Redesigning a minibinder for a propanediol utilization protein

The target is a propanediol utilization protein from Secundilactobacillus, possibly only one domain of it, and the binder is a 71-residue minibinder.

Target sequence: MDNLMARVVEKIQQRQTQFHQVVYSETLNAPEIQVFIDNANVDVMTTPLNFLRDLYQLNSDNDWVKWVMKGFEYDIQFRFEVSDEVSRFIPIKMIRDWPLLFVVDAKRPVYSLEEHVISRGRIAQLPDQSVVVLLRNQNLTSEAADLVRSKDIQLQVRNDAECIWQK

Starting binder, the first template: SEEEWWRRQRREREEERAERRPSREELAAEVERILEQHPDADAREVFGRLLIAGIGGNYRDVAEVLEGIRR

Predicted structure:
Amino acid sequence: MDNLMARVVEKIQQRQTQFHQVVYSETLNAPEIQVFIDNANVDVMTTPLNFLRDLYQLNSDNDWVKWVMKGFEYDIQFRFEVSDEVSRFIPIKMIRDWPLLFVVDAKRPVYSLEEHVISRGRIAQLPDQSVVVLLRNQNLTSEAADLVRSKDIQLQVRNDAECIWQK
Amino acid sequence: SEEEWWRRQRREREEERAERRPSREELAAEVERILEQHPDADAREVFGRLLIAGIGGNYRDVAEVLEGIRR
């Protein structure tokens, strides 16, 4: 492998471990595409509810939404940091199925499970200190509930799988 | 460390999503269904419609399937 090829490989490998943090702001331009070239991991801090609505609707009038969609094309691993309050309104489909991760208070990754009866084994697969979003028709076994407590998992119970802006 | 935390969270998220990820055949069927309604859609539009439908997958997977269908 010549010196040029070796340098290209090294830059690709370095990108995979690089992290870039940005603060979301409605009044600032979205970051430049160079962020995605230099970093495979992007952390969006202070993510507000109105941005999540725009993103879930794929509203391209919001330049930050266009920027995130472009990031998916670059295979960016997005982390969206949200407050506990905002986390209660994230659409379940977005938590479950979108290629991104929500994190409450920079510490608690957010999950949603699809089983109506949630076993101990299912809870064992989740990180300690996670937030688990449940619908009212979902129940934990008593063994699962014990494990939730020992793993310091926070439960968020919701009435509706969809958020209010989808109506 | 921050890097270790990111690697672990990414791995765990990828594992959790993998349990619900459609097969390549299922993904291709969903892409073809979108193309029936939107025959000129590019990979970005197809990916966005799959996100709205809650059908998992990364952009690269969708782009590869679309390319294969159009050959």

Nothing here was measured: the structures are computed, and each change in binding is read from how a structure prediction model rates that variant's interface.

What does the R10K + F47Y mutant do? In the template, binder Arg10, on the first helix, hydrogen-bonds to target Asn41 and lies against target Gln77. Binder Phe47, on the third helix, sits against target Met69 and Phe72.

Result: The modelled interface deteriorates, so the template stands. Lys10 keeps both of the old contacts, but Tyr47 holds only Phe72 and loses Met69. Tyrosine's added hydroxyl may suit this greasy patch less well, though the two swaps are not separated.

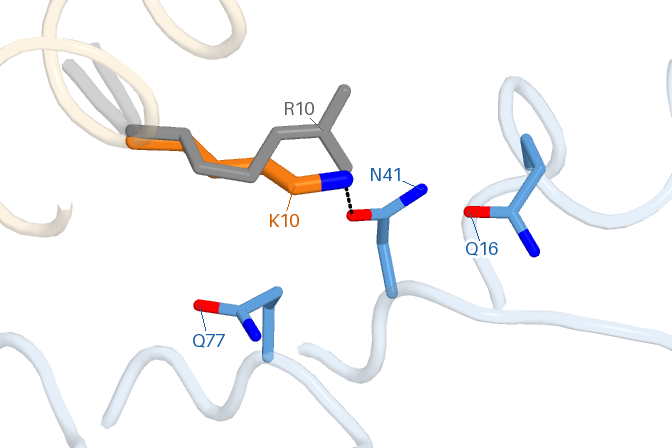
Close-up of R10K with target Gln16, Asn41 and Gln77; the old side chain is gray, the new one orange and the target's residues blue. Throughout, dashed lines are the polar contacts of just the one model drawn; the text follows the consensus of the predictions, so the two can differ.

What if the swaps are E2V + R13K? Binder Glu2 has no lasting contact with the target. Binder Arg13, mid-helix 1, hydrogen-bonds to the backbone of target Ile95, Arg96, Trp98 and Leu100, and touches Leu101.

Result: This mutant is much less likely to bind, by the model, and is dropped. Val2 also finds no partner. Lys13 still reaches the backbone of Ile95 and Leu100 but loses Arg96 and Trp98, perhaps because lysine can form fewer hydrogen bonds than arginine.

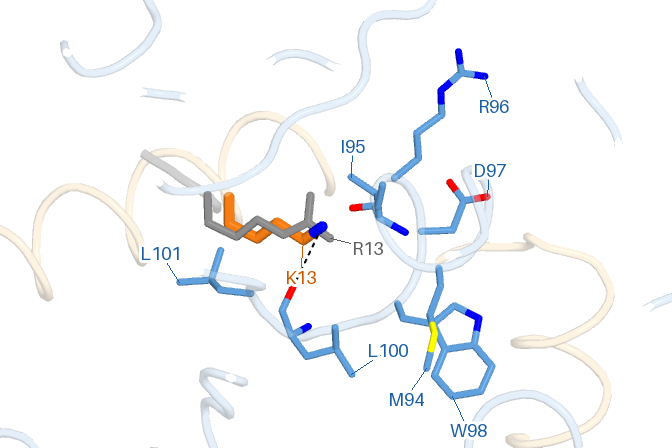
Close-up of R13K with target Met94, Ile95, Arg96, Asp97, Trp98, Leu100 and Leu101.

Can helix 3 take F47L + L51N? Binder Phe47 rests on target Met69 and Phe72. Binder Leu51 sits against target Met69 and Trp98, and its own backbone hydrogen-bonds to Trp98.

Result: The mutant is expected to be a far weaker binder, and the template is kept. The model settles on no reliable placement, so there are no new contacts to read. A polar asparagine among greasy neighbors is a plausible cause, but the smaller Leu47 may contribute.

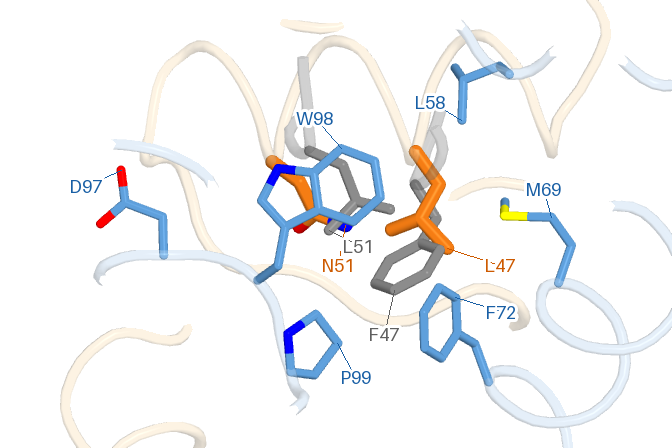
Close-up of F47L and L51N with target Leu58, Met69, Phe72, Asp97, Trp98 and Pro99.

How does E16D + L51E fare? Binder Glu16, on helix 1, lies against target Tyr111, while binder Leu51 has the Met69 and Trp98 contacts just described.

Result: Predicted binding is strongly diminished, and neither swap is kept. Again the model gives no trustworthy placement. Glu51 would put a negative charge beside greasy Met69 and Trp98, which probably hurts, though E16D came along with it.

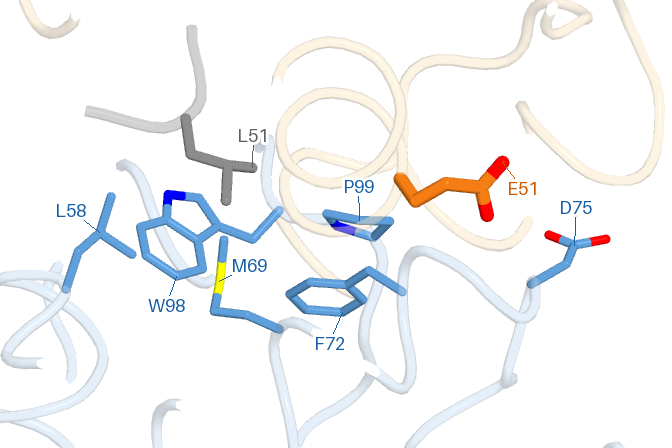
Close-up of L51E, the variant laid onto the earlier design's pose, with target Leu58, Met69, Phe72, Asp75, Trp98 and Pro99.

What follows from R10T + Y59E? Binder Arg10 still has target Asn41 and Gln77 as partners. Binder Tyr59, on helix 4, sits against target Phe72 and Glu73.

Result: The modelled interface deteriorates badly, and the template is unchanged. The binder shifts, and neither Thr10 nor Glu59 keeps a lasting contact. Elsewhere, binder Trp5 loses Val103 and Arg13 loses the backbone of Ile95. Threonine is probably too short to replace arginine at position 10, but the share of each swap is unknown.

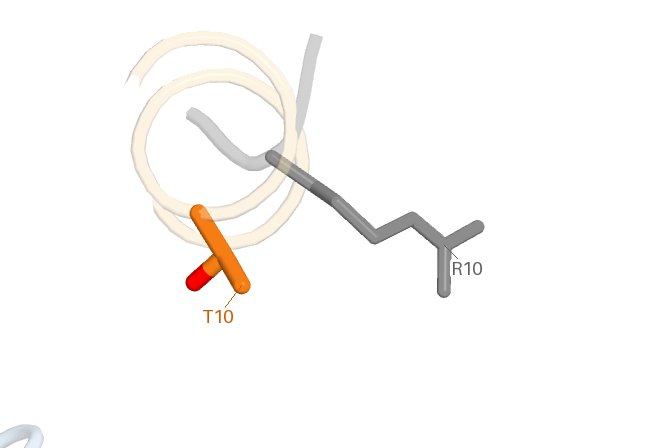
Close-up of R10T, the old binder laid onto the new pose, with no target residue close enough to be drawn.

Does the first helix accept E12V + E16S? Binder Glu12 touches target Pro127, and binder Glu16 touches target Tyr111.

Result: Predicted binding is essentially unchanged, and the template stays as it was. Val12 covers both Pro127 and Tyr111, while Ser16 touches nothing for long. Binder Arg17 gains a hydrogen bond to the backbone of Asp97, and binder Trp6 loses Phe19. These gains and losses may simply offset one another.

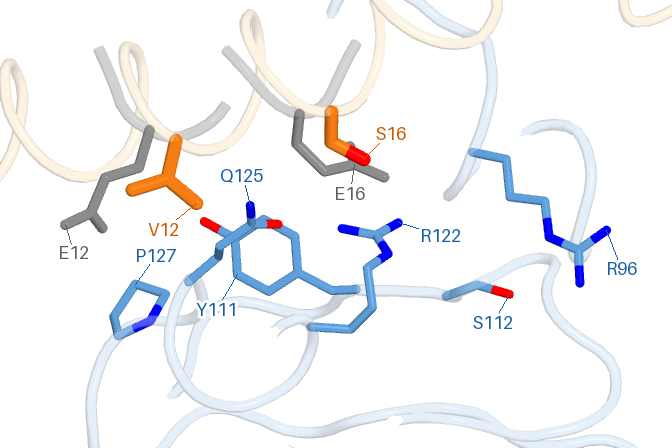
Close-up of E12V and E16S with target Arg96, Tyr111, Ser112, Arg122, Gln125 and Pro127.

Could aromatic packing replace hydrogen bonding in R13Y + Y59H? Binder Arg13 holds the backbone of target Ile95, Arg96, Trp98 and Leu100. Binder Tyr59 lies on target Phe72 and Glu73.

Result: The mutant is less likely to bind, by the model, and is set aside. His59 keeps both of its neighbors. Tyr13 now rests on Gln77, Pro99 and Leu100, but all of Arg13's hydrogen bonds are gone, which may cost more than the new packing returns.

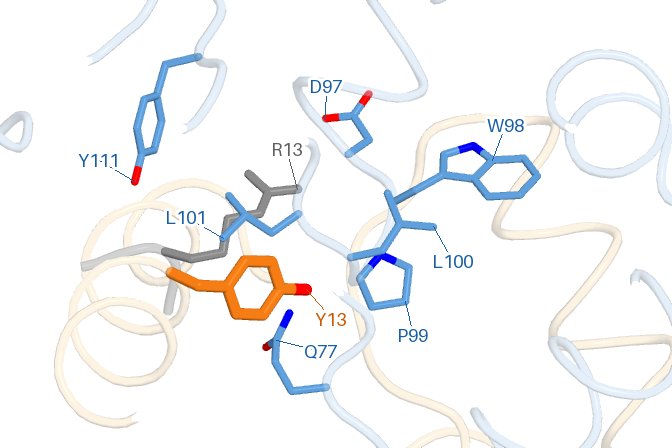
Close-up of R13Y with target Gln77, Asp97, Trp98, Pro99, Leu100, Leu101 and Tyr111.

What about R10H + R20T? Binder Arg10 meets target Asn41 and Gln77. Binder Arg20, toward the end of helix 1, forms a salt bridge with target Asp97, hydrogen-bonds to the backbone of Arg96, and lies against Arg96 and Glu114.

Result: It is expected to be a weaker binder, and the template holds. His10 hydrogen-bonds to Gln77 and also meets Phe78 and Leu101, yet Thr20 only grazes Glu114. Uncharged threonine cannot replace the salt bridge to Asp97, a likely part of the loss.

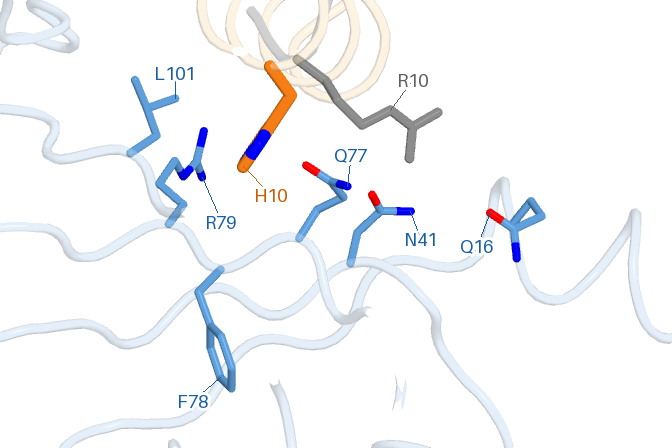
Close-up of R10H with target Gln16, Asn41, Gln77, Phe78, Arg79 and Leu101.

What changes with R17N + R44K? Binder Arg17, on helix 1, touches target Pro99. Binder Arg44, on helix 3, forms a salt bridge with target Glu73 but lies near the like charge of Lys70.

Result: The swaps are predicted to diminish binding, and neither is kept. Asn17 has no lasting contact, and Lys44 only just meets Glu73. Asparagine is shorter than arginine, which may explain the lost contact with Pro99. Which swap matters more is unclear.

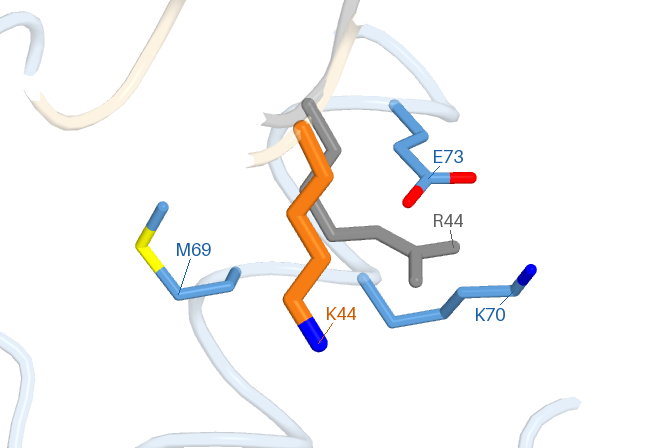
Close-up of R44K with target Met69, Lys70 and Glu73.

What if two arginines go at once, in R13D + R20M? Binder Arg13 holds the backbone from target Ile95 to Leu100, and binder Arg20 is paired with target Asp97.

Result: The modelled interface is far worse, and the template remains. Asp13 has only marginal contact with Gln77 and Leu101, while Met20 keeps Glu114 but not the salt bridge. Binder Arg17 picks up hydrogen bonds to the backbone of Trp98 and Leu100, evidently without making up the difference. Losing two positive charges near Asp97 is a likely factor.

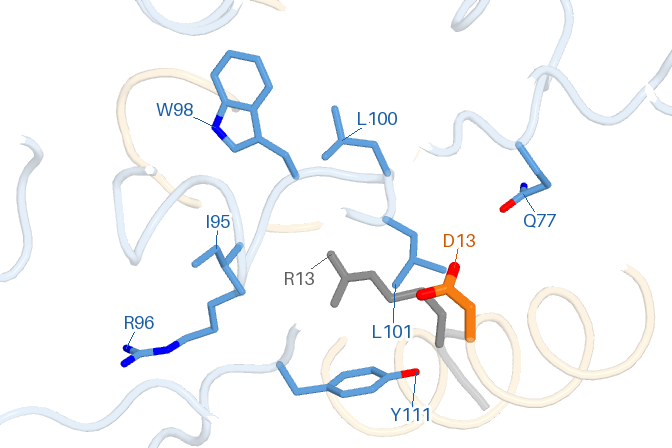
Close-up of R13D with target Gln77, Ile95, Arg96, Trp98, Leu100, Leu101 and Tyr111.

And R13E + F47K? One swap reverses the charge of binder Arg13 beside target Ile95 to Leu101. The other puts a charge where binder Phe47 meets target Met69 and Phe72.

Result: By the model, this mutant is much less likely to bind, and it is discarded. No dependable placement emerges, so the contacts cannot explain the drop. A charged lysine in a greasy patch is one plausible problem, and the reversed charge at position 13 another.

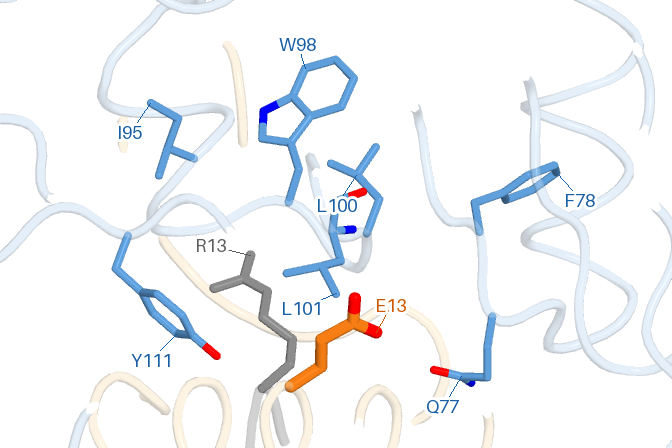
Close-up of R13E, the variant laid onto the earlier design's pose, with target Gln77, Phe78, Ile95, Trp98, Leu100, Leu101 and Tyr111.

How does the interface respond to R10F + R44L? Binder Arg10 bonds to target Asn41 and lies on Gln77. Binder Arg44 pairs with target Glu73, near Lys70.

Result: The modelled interface improves, and both swaps enter the template. The binder shifts: Phe10 now covers Gln77, Pro99, Leu100 and Leu101, and Leu44 rests on Met69. Binder Trp6 gains Lys107 and Pro109 but loses Phe19. Greasy side chains meeting greasy neighbors is the likely gain, though the swaps are untested apart.

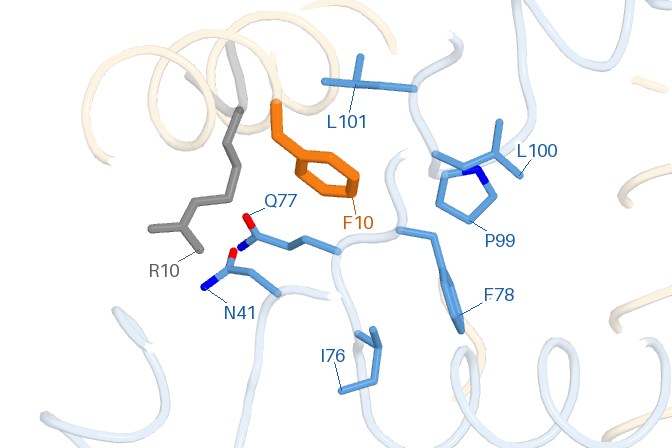
Close-up of R10F with target Asn41, Ile76, Gln77, Phe78, Pro99, Leu100 and Leu101.

Now, what does I52Q + Y59E do? In the new template, binder Ile52, on helix 3, lies against target Leu58, and binder Tyr59 touches target Glu73.

Result: The mutant is expected to be a stronger binder and becomes the template. Gln52 keeps Leu58 and adds hydrogen bonds to the backbone of Tyr56 and Gln57, which isoleucine's side chain cannot form. Glu59 still touches Glu73 despite the like charge, so its own contribution is uncertain.

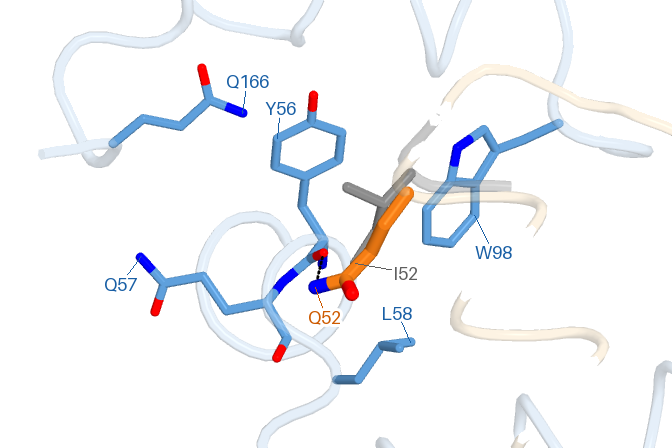
Close-up of I52Q with target Tyr56, Gln57, Leu58, Trp98 and Gln166.

Is Arg13 still needed in R13A + G68A? In this template, binder Arg13 hydrogen-bonds only to the backbone of target Ile95, and touches Leu101 and Tyr111. Binder Gly68, on helix 4, has no lasting contact.

Result: Predicted binding holds level, and the template is not changed. Neither alanine finds a lasting partner. Binder Arg17 already hydrogen-bonds to the backbone of Ile95, Arg96, Trp98 and Leu100 here, which may make Arg13 less important than before.

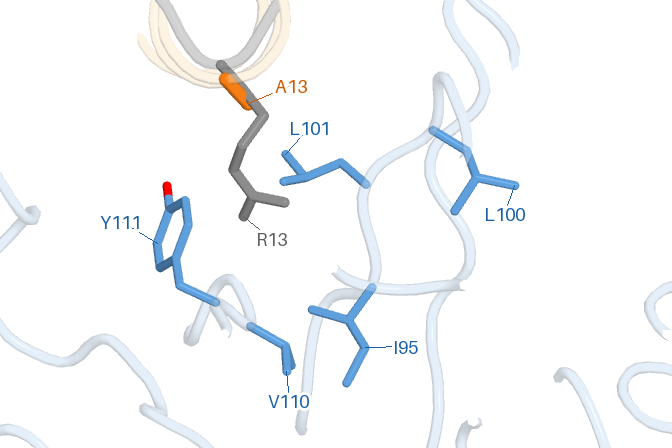
Close-up of R13A with target Ile95, Leu100, Leu101, Val110 and Tyr111.

What happens with W6Y + Q9E? Binder Trp6, on helix 1, spans target Phe19, Arg79, Leu101, Val103, Lys107 and Pro109. Binder Gln9 has only marginal contact with Leu101, Tyr111 and Pro127.

Result: The swaps are predicted to diminish binding, and the template stays. Tyr6 gains hydrogen bonds to the backbone of Gln77 and Arg79 but loses Val103, Lys107 and Pro109. Glu9 hydrogen-bonds to Tyr111. Tyrosine's smaller ring system probably covers less of this surface.

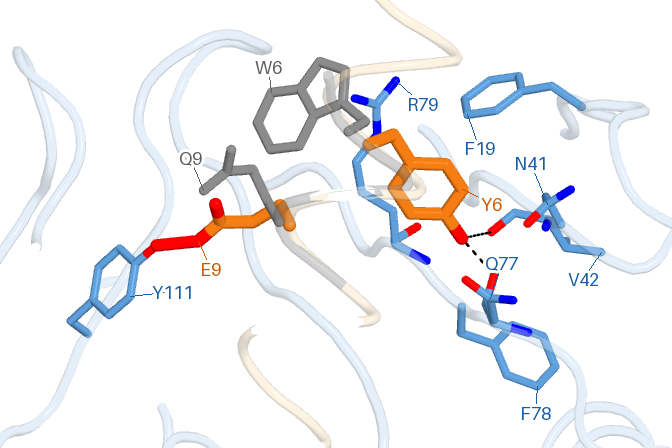
Close-up of W6Y and Q9E with target Phe19, Asn41, Val42, Gln77, Phe78, Arg79 and Tyr111.

What of W6F + F10R? Binder Trp6 keeps its broad contact, and binder Phe10 now covers target Gln77, Phe78, Leu100 and Leu101.

Result: A much weaker binder is expected, and both swaps are rejected. Phe6 retains only Arg79, Leu101 and Val103, and Arg10 only Gln77. Binder Arg17 also loses its hydrogen bonds to the backbone of Ile95 and Arg96. Less greasy contact from both positions is the likely cause.

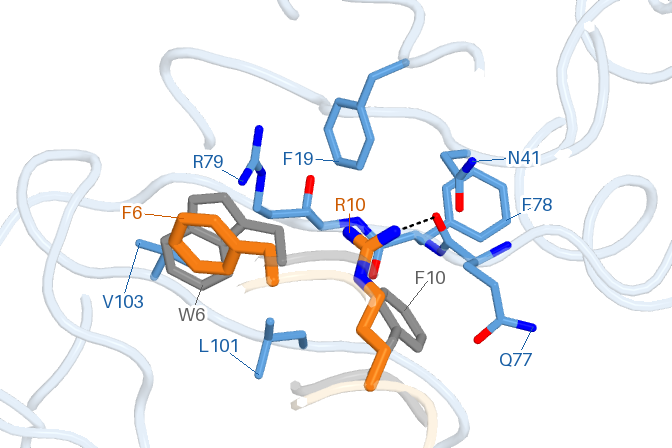
Close-up of W6F and F10R with target Phe19, Asn41, Gln77, Phe78, Arg79, Leu101 and Val103.

Can helix 4 become greasier through E59I + R60L? Binder Glu59 touches target Glu73 despite the like charge, and binder Arg60 forms a salt bridge with target Asp75.

Result: The modelled interface deteriorates sharply, and the template stands. Ile59 still touches Glu73, but Leu60 has no lasting contact. Uncharged leucine cannot keep the salt bridge to Asp75, which probably matters, though E59I may share the blame.

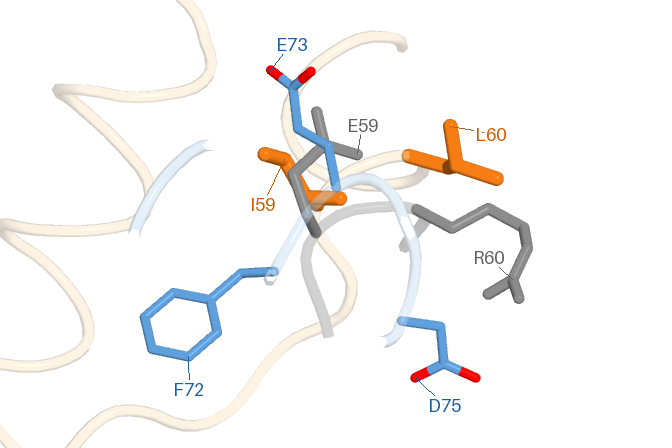
Close-up of E59I and R60L with target Phe72, Glu73 and Asp75.

Which design ends up best? It is the one carrying R10F + R44L + I52Q + Y59E, whose modelled interface is better than the start's.

Final binder: SEEEWWRRQFREREEERAERRPSREELAAEVERILEQHPDADALEVFGRLLQAGIGGNERDVAEVLEGIRR

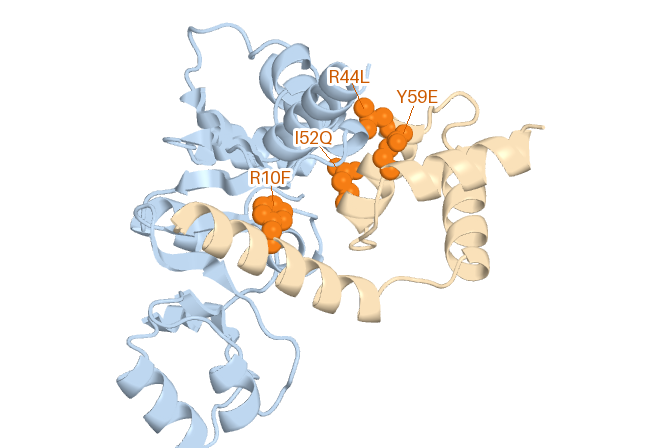
The whole final complex, target pale blue and binder pale orange, with the side chains that differ from the start as orange spheres.

What does this target want from a binder? On helix 1, the predictions favor large aromatic residues at positions 6 and 10, against target Phe19, Gln77, Phe78, Leu101 and Val103. Tryptophan at 6 outranks tyrosine and phenylalanine, and phenylalanine at 10 looks better than arginine, though every one of these comparisons included a second swap.

Farther along that helix, arginines at 17 and 20 suit the exposed backbone around target Ile95 to Leu100 and the acidic Asp97 and Glu114. Every replacement tried there came out lower, always in company. Arg13 seems important in the starting design but dispensable in the later template.

On helix 3, positions 47 and 51 favor greasy side chains near target Met69, Phe72 and Trp98, and polar or charged ones there are best avoided. Leucine at 44 and glutamine at 52 appear in improved designs, the latter with hydrogen bonds to the backbone of Tyr56 and Gln57. On helix 4, Arg60 is worth keeping opposite Asp75, while position 59 remains unresolved: glutamate appears in both a weaker and a stronger predicted binder.